# Shaping a nanobody against a chagasin domain

A glutamate sits on a β-strand among valines and serines, a charged landmark in the binding site of the proteinase inhibitor I42 chagasin domain-containing protein from Methylococcaceae. This protein was the target for a 115-residue nanobody. All structures and outcomes were predicted by computation, and none was tested experimentally.

Target sequence: MRLSENDSGKTVEINASNELELILPGKSTTGYVWEVSSLDLNILELSETRFIASDKAIGAGGIEIIKLHPIATGKSKVKLIFHKPFEKNELPLKTFEVTVIIKETVMNK

Starting nanobody: EVQLVESGGGLVQAGESLRLSCAASGSKISHFTAGWYRQPPGKQREGVAAIASNDLTFYAESVKGRFAISKANAKNTVYLQMNSLRPEDTAVYYCKVRFLEDEYWGQGTQVTVSS

Predicted structure:
């Protein structure tokens, strides 16, 4: 299942065999990065993070991709913050959150 | 528990280079945002460089073009290459990693740059 920034605040349901991809706009030259701030590690694991630049120009934007892999059935809140890595006690510039319900794959007999 | 061990500090002349290493144990560095901070004599600790889990790098303005952060996930180690060192770079340098709400710090390594 693939989600974008506009999906923030939703509850989504996936099978334990599916991955969740978060595709969020990023700005590598601004000093901001998306980081996972809350995740139930009994339910989901962070499998990959990537940044894909849209252009090679100075100040180019791009896409941050965060992949989450289900490891058990259950419910996890997933929260991300868009912030500068060095700053302490600062409010993030943006946030993203979803509630993920992981169900077992139903098998046909 | 995550543990960080820094090495590579020392006394150098202005214009010389040093490479700091931060070896992590107890968890995989690839999941963390890792960084280097420094505390100059009589000043507050300040951020120097960071590398995110997606390999994006970030630098304090005072070190851009002179310092380079990198990581070797296979060695569970973060590096700081410090070139063109200046006396004002004199500080205790700390490695830090963060995952979710947890932060872990190394013990610090002294870097002294004489003029």

Residues are numbered sequentially along each chain, without an antibody numbering scheme. In the starting model, the binder's Thr33 and Arg98 met that glutamate, the target's Glu35. Each design was built from and compared with the best so far, called the working design.

## 1. Leu56Ile

Changing Leu56 to isoleucine in the binder's CDR2 gave a design far inferior by the score. Leucine had packed against the target's Ser28 and Phe51, whereas the variant had no reliable binding pose. Isoleucine is equally hydrophobic but branches nearer the backbone, so shape probably mattered.

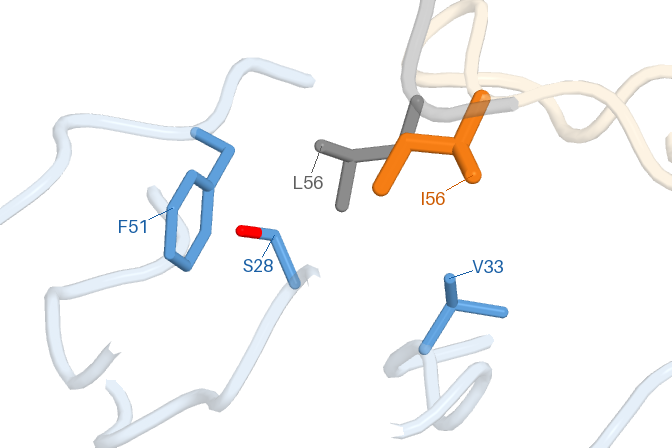
Leu56Ile near the target's Ser28, Val33 and Phe51, with the old side chain gray, the new one orange and target residues blue. Only one of the repeated predictions is pictured each time, with dashes for its possible hydrogen bonds; some don't hold up in repeat predictions, and the text doesn't count them.

## 2. Thr33Arg

With Thr33Arg in CDR1, the design was far inferior. Threonine had hydrogen-bonded to the target's Glu35, and the variant could not be placed with confidence. Arginine complements glutamate in charge, but may have been too long, or too close to the binder's positive Arg98.

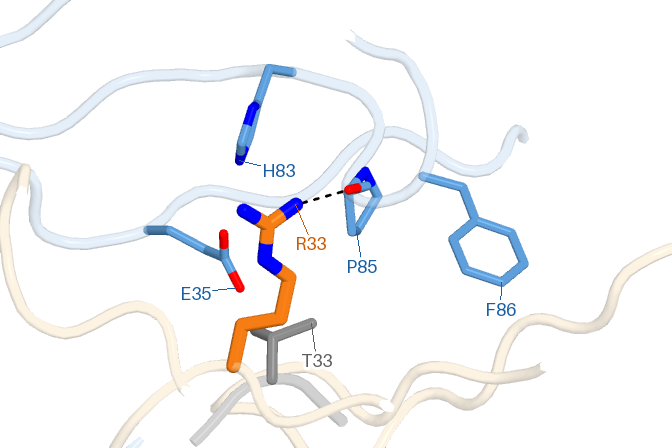
Thr33Arg near the target's Glu35, His83, Pro85 and Phe86.

## 3. Leu56Asn

Leu56Asn in CDR2 was far inferior by the score. Leucine's packing on the target's Ser28 and Phe51 gave way to an uncertain pose. Asparagine branches like leucine but is polar; together with the isoleucine result, this suggested a need for both leucine's shape and its hydrophobicity.

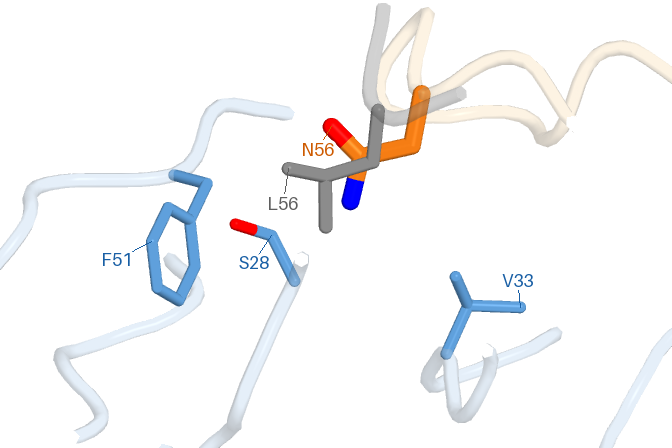
Leu56Asn near the target's Ser28, Val33 and Phe51.

## 4. Leu100Glu

In CDR3, Leu100Glu produced a greatly inferior design. Leucine had covered the target's Val36, Ser37, Ser38 and Leu41, and no dependable pose emerged without it. A carboxylate is costly to strip of water and probably suited this uncharged patch poorly.

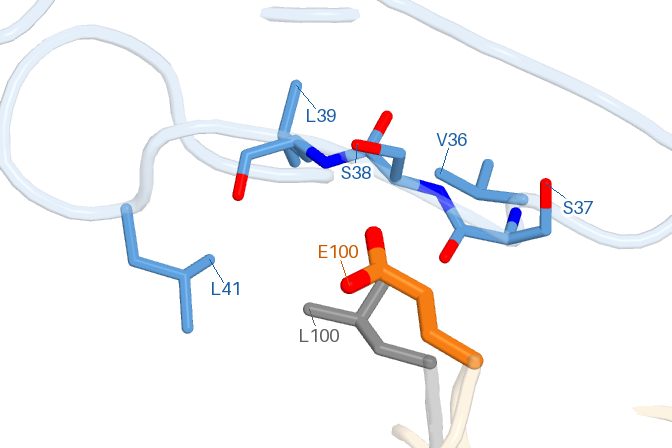
Leu100Glu, overlaid on the earlier pose, near the target's Val36, Ser37, Ser38 and Leu41.

## 5. Leu100Ser

The Leu100Ser design was far inferior by the score. It too lacked a credible pose where leucine had rested on the target's Val36 to Ser38 and Leu41. Since serine is neutral, loss of nonpolar bulk was a more plausible common cause than charge.

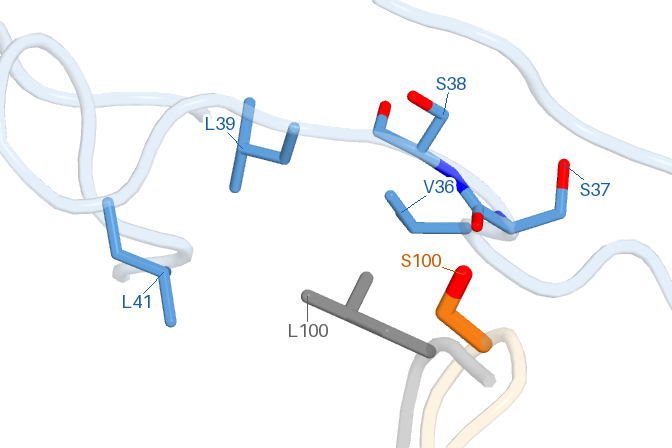
Leu100Ser, overlaid on the earlier pose, near the target's Val36, Ser37, Ser38 and Leu41.

## 6. Phe99Val

Phe99Val in CDR3 was about level with the working design and was not kept. Phenylalanine had touched the target's Leu41, while the smaller valine made no consistent contact. The binder's Phe58 also lost its packing on the target's Phe86. Both contacts appeared dispensable here.

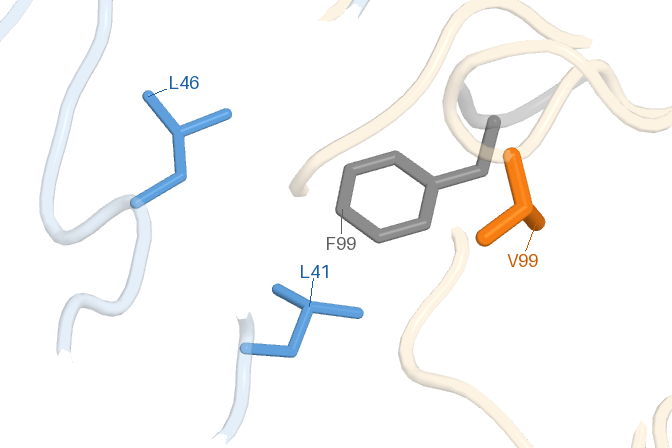
Phe99Val near the target's Leu41 and Leu46.

## 7. Asp102Asn

Asp102Asn in CDR3 was superior by the score and became the working design. Neither side chain touched the target consistently, so contacts did not explain the gain. Removing a negative charge may have helped near an acidic target, or altered the loop's conformation.

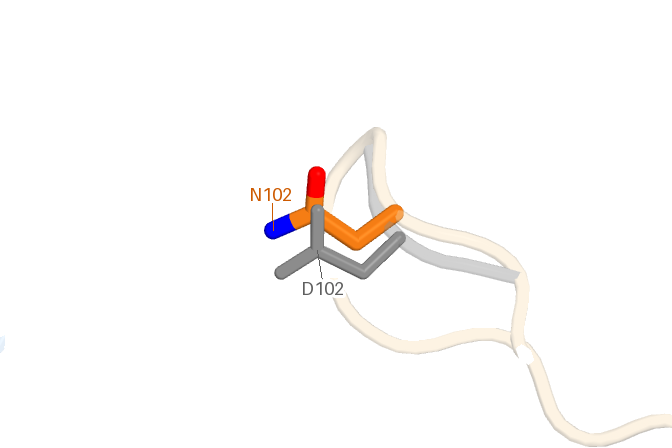
Asp102Asn, with no target residue close enough to be drawn.

## 8. Arg98Tyr

Changing Arg98 to tyrosine in CDR3 made the design far inferior. Arginine had formed a salt bridge with the target's Glu35, whereas tyrosine only packed against it. New packing between the binder's Glu101 and the target's Ser37 apparently could not offset the lost charge pair.

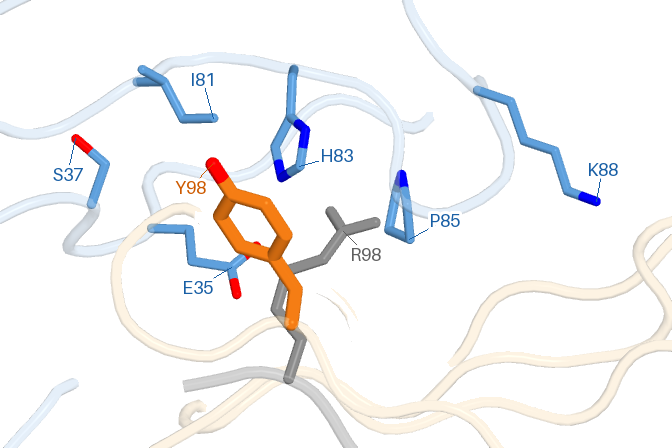
Arg98Tyr near the target's Glu35, Ser37, Ile81 and His83.

## 9. Phe99Tyr

By the score, Phe99Tyr in CDR3 was inferior. Both rings packed on the target's Leu41, so the contacts offered no clear reason. The added hydroxyl may have been poorly accommodated beside a nonpolar side chain.

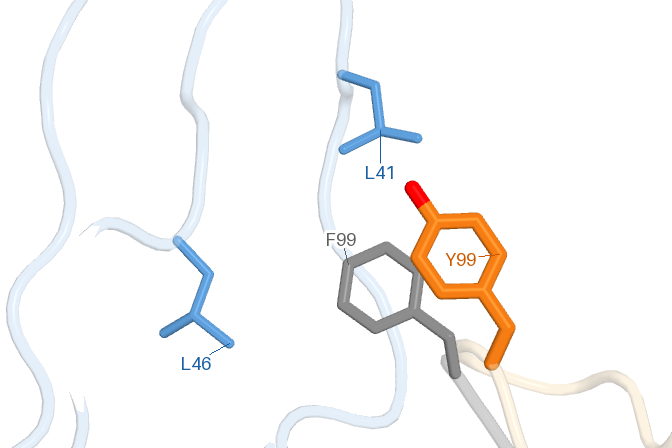
Phe99Tyr near the target's Leu41 and Leu46.

## 10. Thr33Val

Thr33Val in CDR1 gave an inferior design. Valine preserved threonine's packing on the target's Glu35 but could not supply its hydrogen bond. The two are nearly identical in shape, so that bond probably accounted for the drop, which came despite added packing between the binder's Ala50 and the target's Pro85.

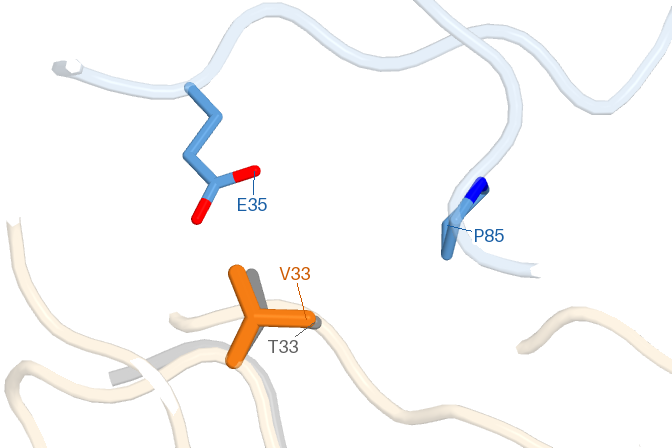
Thr33Val near the target's Glu35 and Pro85.

## 11. Asn54Thr

In CDR2, Asn54Thr was inferior by the score. Threonine retained the backbone hydrogen bond to the target's Thr49 and the packing on Thr49, Arg50 and Phe51. It lost the hydrogen bond to the target's Glu64, presumably because its hydroxyl reached less far than asparagine's amide.

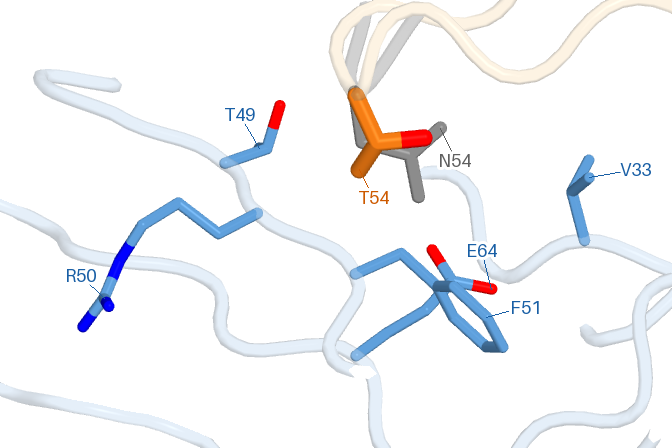
Asn54Thr near the target's Thr49, Arg50, Phe51 and Glu64.

## 12. Thr33Glu and Glu103Asp

Together, Thr33Glu in CDR1 and Glu103Asp in CDR3 were superior by the score, and both entered the working design. Where threonine had hydrogen-bonded to the target's Glu35, glutamate bonded to His83 and packed on Pro85, although its charge lay close to the like charge of Glu35. The shorter Asp103 gave up Glu103's packing and salt bridge with the target's Lys88.

Neighbouring contacts shifted too. The binder's Arg98 lost its salt bridge with Glu35, while its Ser53 gained backbone and side-chain hydrogen bonds to that residue, and its Ala50 packed on Pro85. The new network may have outweighed the losses, but neither change was tested alone.

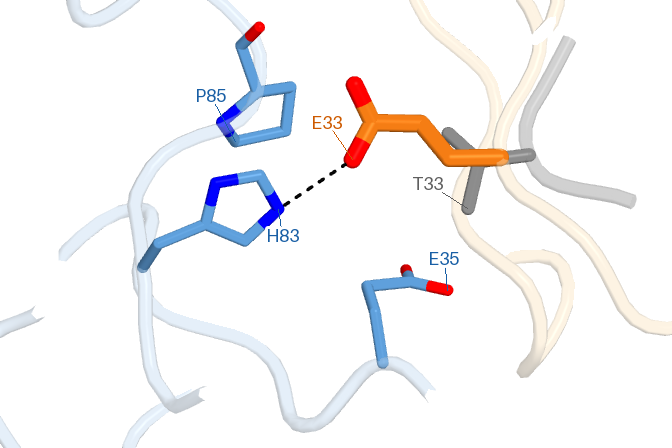
Thr33Glu near the target's Glu35, His83 and Pro85.

## 13. Phe32Asn and Leu100Thr

Pairing Phe32Asn in CDR1 with Leu100Thr in CDR3 gave a far inferior design. Phenylalanine had packed on the target's Leu46, and leucine on Ser37, Ser38 and Leu41; the variant had no trustworthy pose. Both changes replaced hydrophobic bulk with smaller polar groups. The result fitted the earlier changes at position 100, but left the role of Phe32 unresolved.

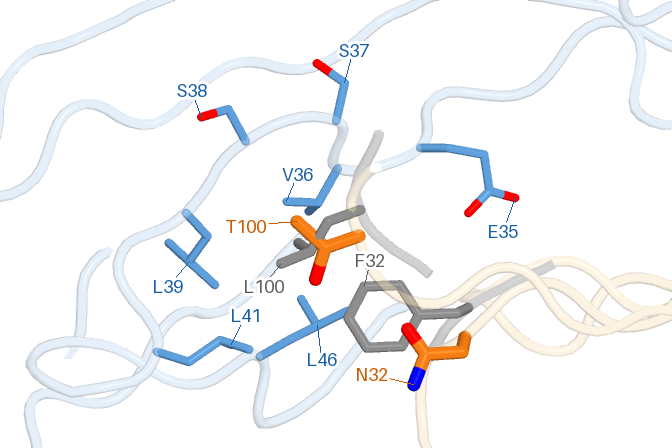
Leu100Thr and Phe32Asn near the target's Ser37, Ser38, Leu41 and Leu46.

## 14. Arg98Tyr

Made in the current working design, Arg98Tyr was superior by the score and was carried forward. Arginine by now only packed on the target's His83, whereas tyrosine lay against Glu35, Ser37 and Ile81. The binder's Glu33 gained packing on Glu35, and its Leu100 lost contact with Ser37.

The same change had been far inferior in design 8, where it removed a salt bridge. With that bridge already gone, the ring's broader packing probably came at little cost.

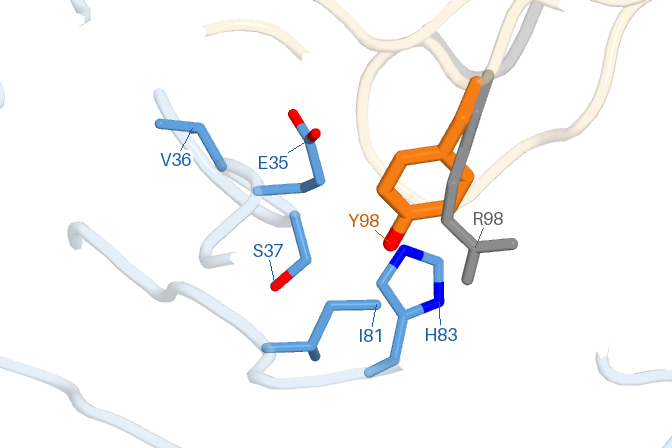
Arg98Tyr near the target's Glu35, Ser37, Ile81 and His83.

## 15. Ser30Val

Ser30Val in CDR1 left the score essentially unchanged and was not retained. Neither residue made lasting contact with the target, so the added hydrophobic surface presumably had nothing to pack against.

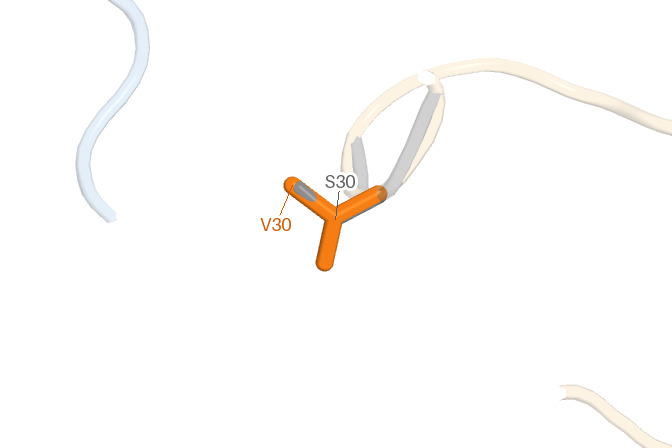
Ser30Val, with no target residue close enough to be drawn.

## 16. Phe99Trp

The CDR3 change Phe99Trp was comparable to the working design, which stayed in place. Tryptophan kept the contact with the target's Leu41 and also reached Leu46, but the binder's Phe32 lost its own packing on Leu46. The binder's His31 shifted from the target's Thr49 to Ser47, and its Tyr37 gained a hydrogen bond to the backbone of the target's Pro85. These gains and losses seemed to cancel.

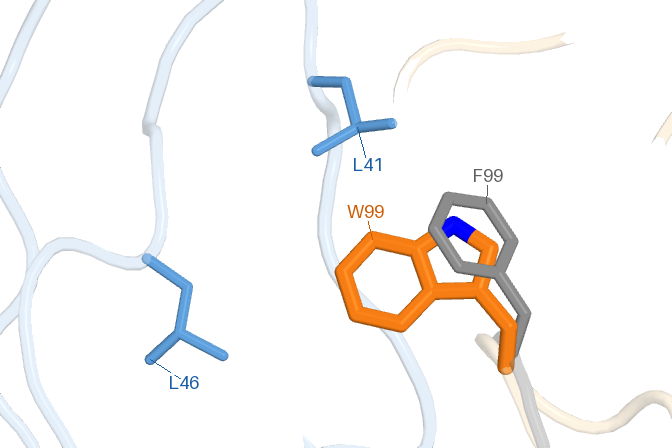
Phe99Trp near the target's Leu41 and Leu46.

## The final design and what the target favored

Design 14 was the best overall, carrying Thr33Glu, Arg98Tyr, Asp102Asn and Glu103Asp. It was far superior to the start by the score, although its predicted interface was only moderately confident.

Final nanobody: EVQLVESGGGLVQAGESLRLSCAASGSKISHFEAGWYRQPPGKQREGVAAIASNDLTFYAESVKGRFAISKANAKNTVYLQMNSLRPEDTAVYYCKVYFLENDYWGQGTQVTVSS

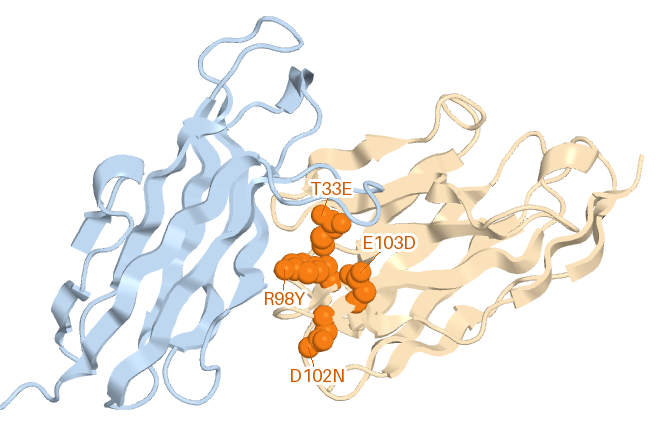
The final complex, with the target pale blue, the binder pale orange and side chains that differ from the start as orange spheres.

The predictions favored leucine at two binder positions: 56, against the target's Ser28 and Phe51, and 100, against Ser38 and Leu41. Asparagine was preferred at 54, within hydrogen-bonding reach of the target's Glu64. The binder's Phe58, Ala50 and Tyr37 covered the target's Pro85 and Phe86 between them, but were never varied.

Around the target's Glu35, the preferred side chains depended on one another. With Thr33, the binder did better with a salt-bridging Arg98. With Glu33 bonded to the target's His83, Ser53 bonded to Glu35 and Asp103 present, tyrosine was favored at 98. Away from direct contact, position 102 did better with asparagine than aspartate, while position 99 tolerated phenylalanine, valine or tryptophan.

The predictions argued against polar residues at binder position 100, isoleucine or asparagine at 56, threonine at 54, tyrosine at 99, and arginine or valine at 33. They also disfavored replacing Arg98 with tyrosine while it still formed the salt bridge to the target's Glu35.